# Fitting a minibinder to the sheet edge of a Mur ligase domain

An exposed β-strand edge poses a mixed chemical problem: its backbone needs hydrogen-bond partners, while neighboring hydrophobic side chains need covering without burying nearby charges unpaired. Here the edge belonged to a bacterial Mur ligase C-terminal domain-containing protein.

Target sequence: MITVFGCGGDRDKTKRPLMAKEAARYSDICVITSDNPRTEEPQKIIDDILGGMSKDQSCVVESDRKNAIKMAYDMAESGDVVLVAGKGHEDYQIIGTTKHPFSDQDELRKLVK

Starting minibinder: QLFRDVRMTLDESGILRISARYVGGDEPAPVYVTFKGEVSPSLKSRMLALATRMLVFELMEDEEDEELLRRALRSAREVFEELAARLQ

In silico complex, binder last:
Amino acid sequence: MITVFGCGGDRDKTKRPLMAKEAARYSDICVITSDNPRTEEPQKIIDDILGGMSKDQSCVVESDRKNAIKMAYDMAESGDVVLVAGKGHEDYQIIGTTKHPFSDQDELRKLVK
Amino acid sequence: QLFRDVRMTLDESGILRISARYVGGDEPAPVYVTFKGEVSPSLKSRMLALATRMLVFELMEDEEDEELLRRALRSAREVFEELAARLQ
Repeated sequence: MITVFGCGGDRDKTKRPLMAKEAARYSDICVITSDNPRTEEPQKIIDDILGGMSKDQSCVVESDRKNAIKMAYDMAESGDVVLVAGKGHEDYQIIGTTKHPFSDQDELRKLVK
Repeated sequence: QLFRDVRMTLDESGILRISARYVGGDEPAPVYVTFKGEVSPSLKSRMLALATRMLVFELMEDEEDEELLRRALRSAREVFEELAARLQ
């Protein structure tokens, strides 16, 4: 199972390594990306997530969520599952103070066509 | 129970949308899943188990009580494991 996930910025940081541990437990490969970084530096959020990954866990960092979803889908072979964890807002990302249209479902639809 | 209405819907492209309603009325953003080819029942169960945990994390994004979070994760896992058994 290949799992795409990230954590929200300007939010409680203690869940970042916990979420990573749960993802690693159920996944063969984790693709760590951005949820809603808001005003927080995306790499800082990703570093906190990586703190919860075991050294043996296969993971890839791709902060661009569109590219992360494409990467996960392209890595998947027959018999695989690609799971994209919900970001806090289904149809946009908050980067800085700006809402950018973005849908996990729409990105997946482009790939599975 | 933390979640009341766990739903799985499959769209026209074959993308699975997994969602749940929190007992307090809020609904976390859904989890999306796609399958490549035939997927084993055990992998479907792992997918559902992780999906429920991700919904809990999203719903409890600002919750600082770790024990409450762990209890929520146990409750959600049990519900999805029952659903996974029905799908097989």

All structures and outcomes below came from computation, not experiment.

The binder's third strand paired with the target's backbone from Gly79 to Val84, and its first helix lay against target Met19, Glu22 and Tyr26. Each variant was compared with the reference, the best design up to that point. Replaced residues are always the binder's, and the partners they touched are the target's.

## S13Y, Y32F and A85R

Tyr32, on the pairing strand, hydrogen-bonded to target Glu90. Loop residue Ser13 grazed Arg109, and the binder's Ala85 had no steady partner. With these replacements introduced, predicted binding was essentially unchanged. Tyr13 rested on Arg109, and Phe32 kept the ring's packing, suggesting that the hydroxyl was dispensable.

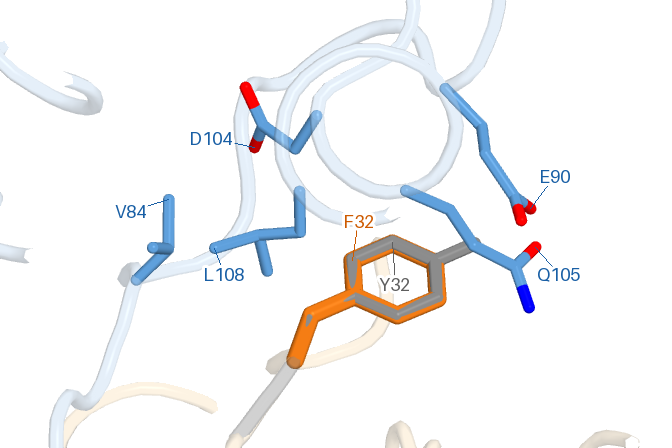
Y32F near target Glu90, Asp104 and Gln105, with the old side chain gray, the new one orange and target residues blue. The close-ups each come from a single predicted structure, whose polar contacts are dashed; the text follows the consensus of the predictions, so the two can differ.

## S13E, Y32M and A51D

Ser13 and Tyr32 were replaced alongside Ala51, a first-helix residue that brushed target Leu83. The combination was predicted to be strongly unfavorable for binding. No reliable bound arrangement emerged, so a penalty for placing aspartate beside leucine remained conjecture.

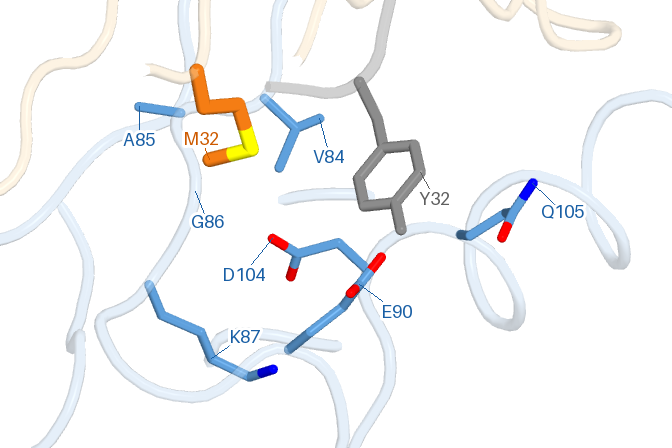
Y32M, with the variant overlaid on the earlier pose, near target Val84, Glu90 and Gln105.

## V39A, R53E and E66K

Loop residue Val39 covered target Gly79 and Val81, helical Arg53 formed a salt bridge with Glu22, and Glu66 skimmed Leu18. With the replacements, computed affinity held steady. Ala39 nearly lost contact, Glu53 faced a like charge, and Lys66 reached Thr14. The salt bridge was apparently expendable, unless new packing compensated.

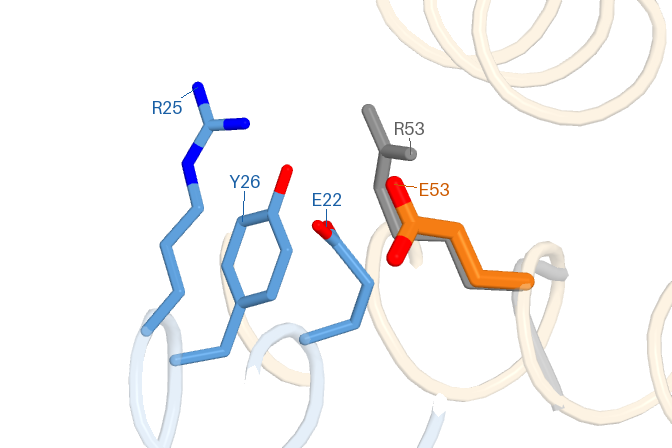
R53E beside target Glu22, Arg25 and Tyr26.

## A29E, K36N and M47N

Ala29 touched target Gly88, Lys36 bonded to backbone at the end of the strand pairing, and helical Met47 covered Met1 and Val81. The prediction classed this variant as strongly affinity-reducing. Asn36 lost the bonds to Tyr73 and Gly79, Asn47 put an amide on hydrophobic surface, and binder Pro30 and Tyr32 left Glu90. Any of these could have contributed.

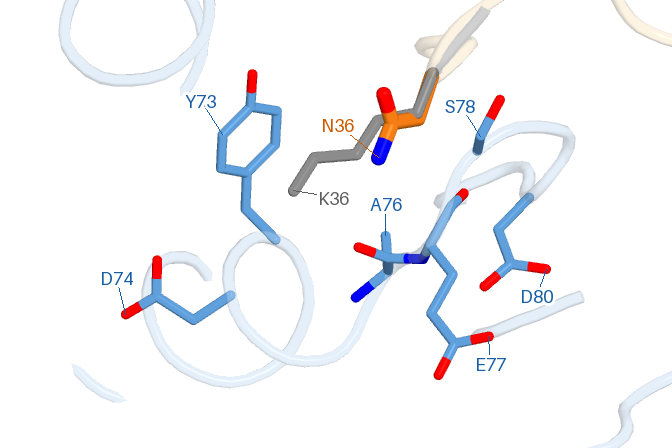
K36N near target Tyr73, Ala76 and Asp80.

## P30K, Y32N and K36Y

Pro30 and Tyr32 leaned on target Glu90, while Lys36 bonded to the Tyr73 and Ala76 backbone. When all were replaced, modelled binding stayed about the same. Lys30 paired with Asp91, Asn32 and Tyr36 preserved the strand pairing, and Tyr36 reached Val82. Aromatic packing may have substituted for lysine's side-chain bonds.

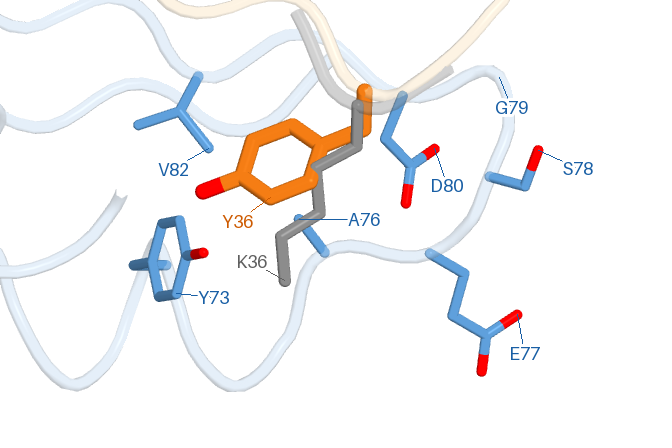
K36Y among target Tyr73, Ala76, Asp80 and Val82.

## R17A, R53L and M60V

Arg17 and Arg53 formed salt bridges with target Glu90 and Glu22 respectively, and the Met60 backbone bonded to Lys15. These replacements were neutral for predicted binding. Both bridges disappeared, but Leu53 still lay against Glu22 and Tyr26, and Val60 met Lys15. Again, charge at position 53 seemed optional.

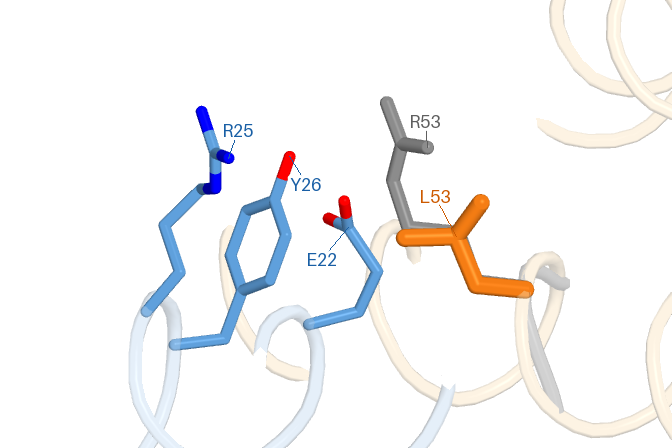
R53L beside target Glu22 and Tyr26.

## A51Q, E58W and M60L

Along the first helix, Ala51 grazed target Leu83, Glu58 sat near the like-charged Asp35, and Met60 bonded to Lys15. With these replacements, predicted affinity fell. Trp58 reached Gly88, Leu60 lost the backbone bond, and Gln51 hardly engaged Leu83. Added bulk or misplaced polarity may have outweighed the relief from repulsion.

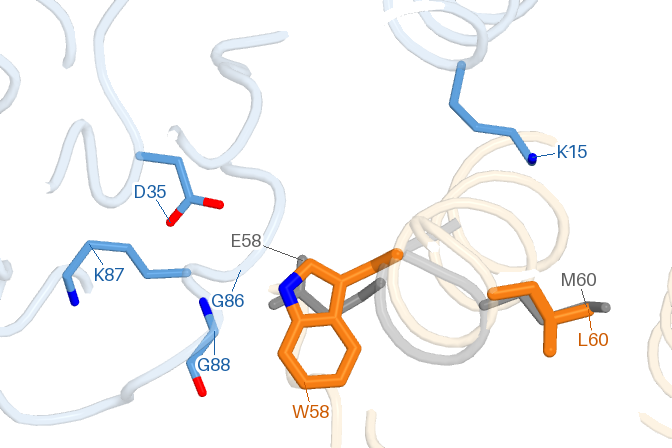
E58W and M60L near target Lys15, Asp35 and Gly88.

## V31T, Y32F and F57Y

Strand residue Val31 contacted target Leu83 and Ala85, Tyr32 bonded to Glu90, and helical Phe57 spanned Lys15, Leu18, Met19 and Glu22. This variant was computed to be affinity-enhancing and replaced the starting design as the reference. Thr31 kept valine's packing and added a hydrogen bond to the Gly86 backbone, Phe32 left Glu90, and Tyr57 kept the same partners. The new bond plausibly helped, although no replacement was tested alone.

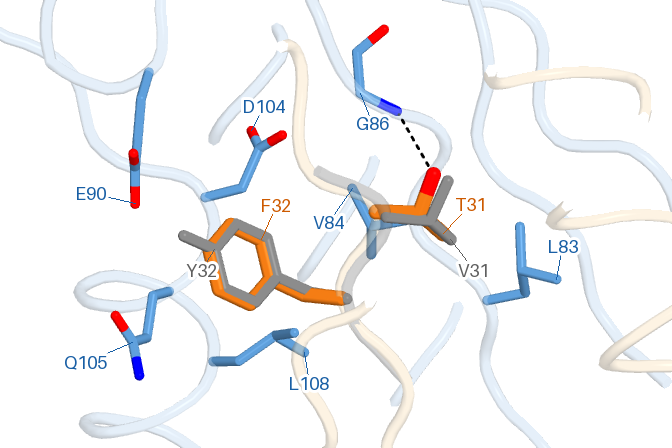
Y32F and V31T near target Leu83, Gly86, Asp104 and Gln105.

## E27T, M47V and E61W

Loop residue Glu27 bonded to target His89, Met47 covered Met1 and Val81, and Glu61, in another loop, paired with Arg11 and Arg38. When these replacements entered the reference, predicted binding weakened. Val47 kept its partners, but Thr27 disengaged and Trp61 turned to Lys15. Losing the acid beside the arginines was one likely cost.

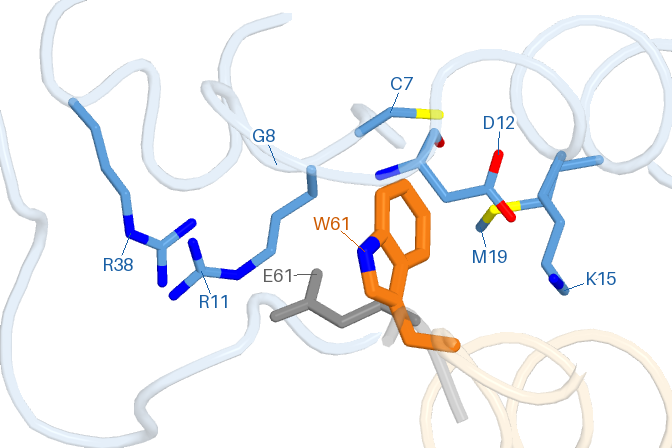
E61W near target Arg11, Lys15 and Arg38.

## T31W, L50Y and R53K

Thr31 bonded to target Gly86, helical Leu50 nestled among Met1, Tyr26 and Leu83, and Arg53 paired with Glu22. The set was unfavorable for modelled binding. Tyr50 and Lys53 retained those contacts, whereas Trp31 lost the hydrogen bond. Its large ring may also have crowded the interface.

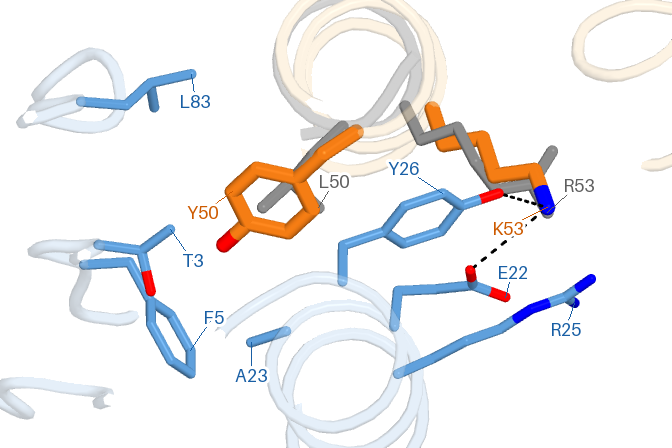
L50Y and R53K near target Glu22, Tyr26 and Leu83.

## T31A, E58Q and L69F

Thr31 bonded to target Gly86, Glu58 lay on Met19 and Gly86 near Asp35, and second-helix Leu69 skimmed Lys15. With the replacements, predicted affinity rose, and this variant became the reference. Gln58 hydrogen-bonded to the Gly6 and Gly86 backbone, Phe69 settled against Lys15, and Ala31 made only glancing contact. A neutral amide can donate hydrogen bonds without repelling aspartate, which, with the added packing, may have more than repaid threonine's lost bond.

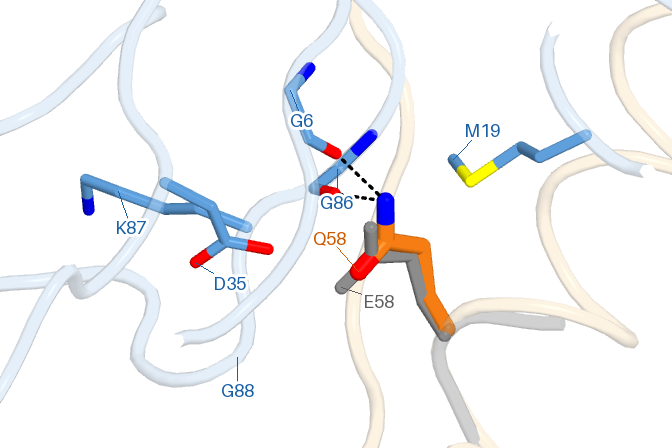
E58Q among target Gly6, Met19, Asp35 and Gly86.

## L50Y, Q58Y and F69M

Leu50 sat between target Tyr26 and Leu83, Gln58 linked Gly6 and Gly86, and Phe69 touched Lys15. The prediction was affinity-neutral. Tyr50 and Met69 kept their predecessors' partners, and Tyr58 retained the Gly6 bond, suggesting that another uncharged donor could serve there.

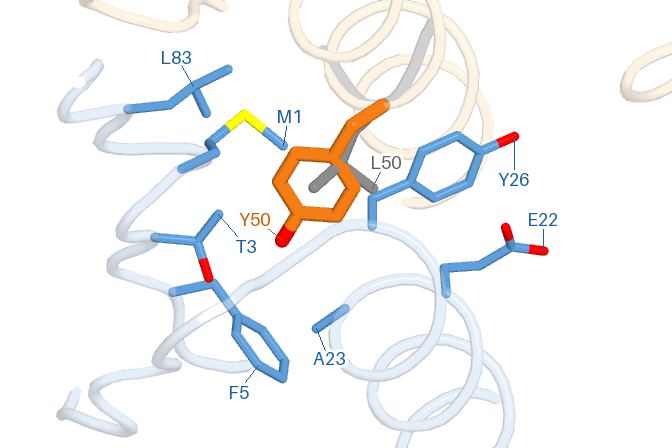
L50Y among target Met1, Thr3, Tyr26 and Leu83.

## V33L, Y57W and E61Q

Strand residue Val33 touched target Leu83, Tyr57 lay across Leu18 and Met19, and Glu61 paired with Arg11 and Arg38. Once they were replaced, computed binding was greatly weakened. Leu33 and Trp57 kept their contacts, but Gln61 lost the salt bridges. That again pointed toward the charge at 61, though the larger side chains could also have fitted poorly.

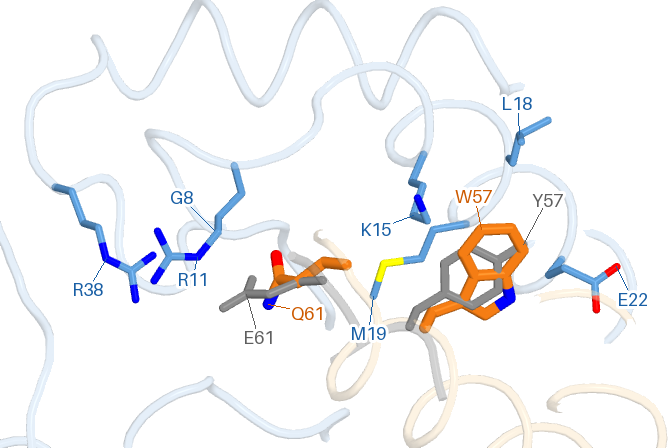
Y57W and E61Q near target Arg11, Met19 and Arg38.

## I15A, F32V and A49E

Second-strand Ile15 covered target Leu108, Arg109 and Val112, Phe32 rested on Asp104 and Gln105, and Ala49 touched Tyr26. These replacements were highly unfavorable for predicted binding. Ala15 lost contact and Val32 traded Asp104 for Leu108, while Glu49 gained a bond to Tyr26. Thinner coverage of the target's last helix probably mattered.

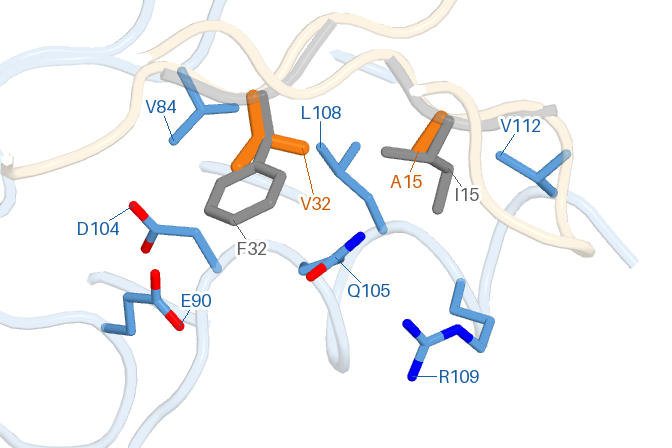
F32V and I15A near target Gln105, Leu108 and Val112.

## F32L, L43K and F69L

Phe32 contacted target Asp104 and Gln105, first-helix Leu43 covered Met1 and Val81, and Phe69 met Lys15. With these replacements, expected affinity fell. Leu32 kept its partners, Leu69 loosened, and Lys43 left the hydrophobic patch for Gly79 and a salt bridge with Asp80. The polar gains apparently did not offset lost packing.

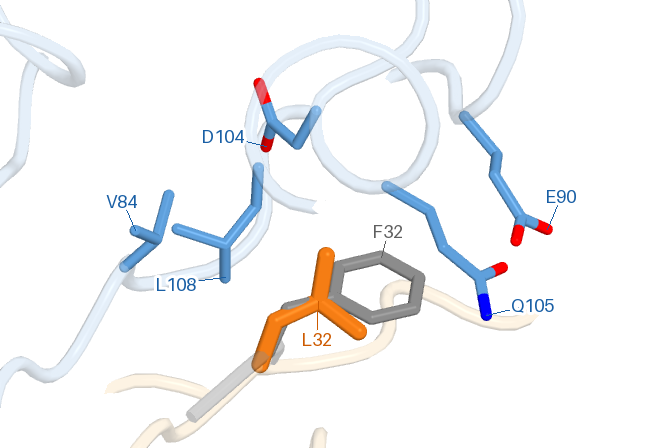
F32L near target Val84, Asp104 and Gln105.

## E38S, V39L and L43Y

Glu38 grazed target Gly79, while Val39 and Leu43 shared Val81. This variant was predicted to be strongly affinity-reducing. Ser38 remained peripheral, Leu39 scarcely reached Val81, and Tyr43 kept its packing while bonding to the Met1 backbone. Larger residues may suit this corner poorly, but the contacts did not explain so large a loss.

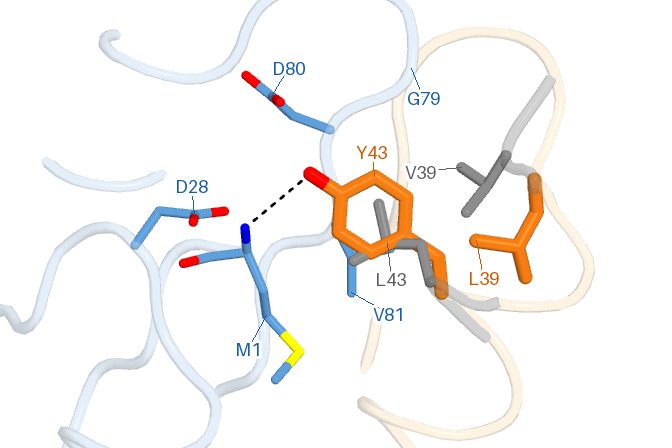
L43Y and V39L near target Met1, Gly79 and Val81.

## A29L, L43F and Y57L

Ala29 brushed target Gly86 and Lys87, Leu43 covered Met1 and Val81, and Tyr57 stretched from Lys15 to Glu22. When these were replaced, modelled binding weakened sharply. Leu29 reached Gly88, but Phe43 lost Met1, Leu57 lost Lys15, and binder Gln58 lost its Gly6 bond. The first helix possibly fitted worse at both ends.

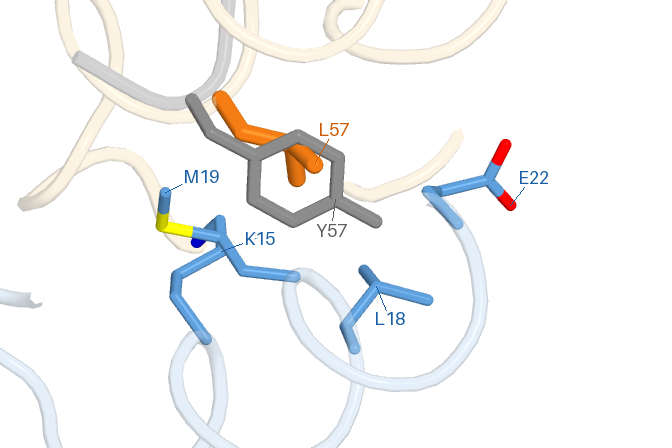
Y57L beside target Lys15, Leu18, Met19 and Glu22.

## E27L, V39Y and Q58R

Glu27 skimmed target His89, Val39 covered Gly79 and Val81, and Gln58 bonded to Gly6 and Gly86. The combination was very unfavorable for computed binding. Leu27 stayed peripheral, Tyr39 lost Gly79, and Arg58 gave up Gly6 and paired with Glu90, which binder Arg17 released. The new salt bridge thus seemed merely an exchange, made at the cost of other contacts.

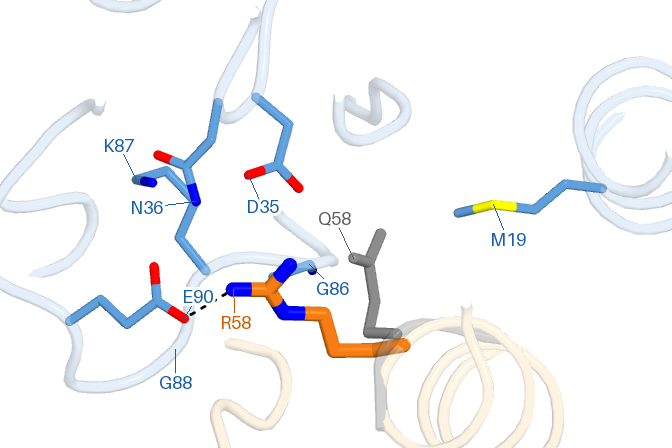
Q58R near target Asp35, Gly86 and Glu90.

## The resulting design and the target's preferences

The best design came from the T31A, E58Q and L69F variant. Relative to the start, it carried V31A, Y32F, F57Y, E58Q and L69F.

Final sequence: QLFRDVRMTLDESGILRISARYVGGDEPAPAFVTFKGEVSPSLKSRMLALATRMLVYQLMEDEEDEELFRRALRSAREVFEELAARLQ

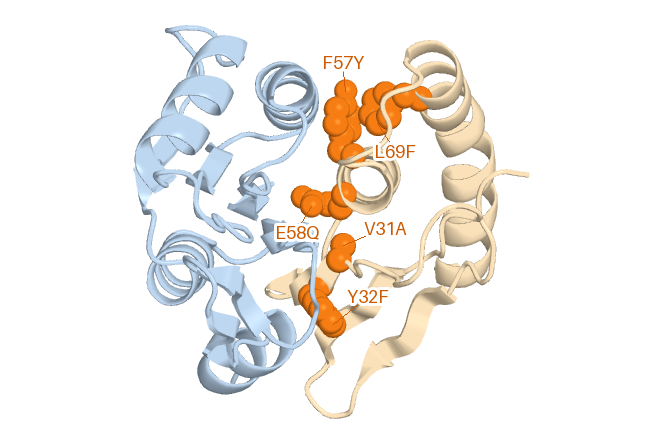
The final complex, with the target pale blue, the binder pale orange and side chains differing from the start as orange spheres.

Because replacements came in groups, the preferences at single positions were inferences. The predictions favored backbone pairing through binder positions 32, 34 and 36, flanked by hydrophobic cover: Ile15 against target Leu108 and Val112, and Val39, Leu43 and Met47 around target Val81. Along the helix, they accepted leucine or tyrosine at 50 and favored phenylalanine or tyrosine at 57, followed by an uncharged hydrogen-bond donor at 58. They also favored an acid at loop position 61, facing target Arg11 and Arg38, and a side chain at 69 that reached target Lys15.

The salt bridges from binder positions 17 and 53 looked negotiable. The designs predicted to bind best avoided truncation at 15, large side chains at 31 and 39, aromatic or charged residues at 43, polar residues at 47 and 51, and loss of the negative charge at 61.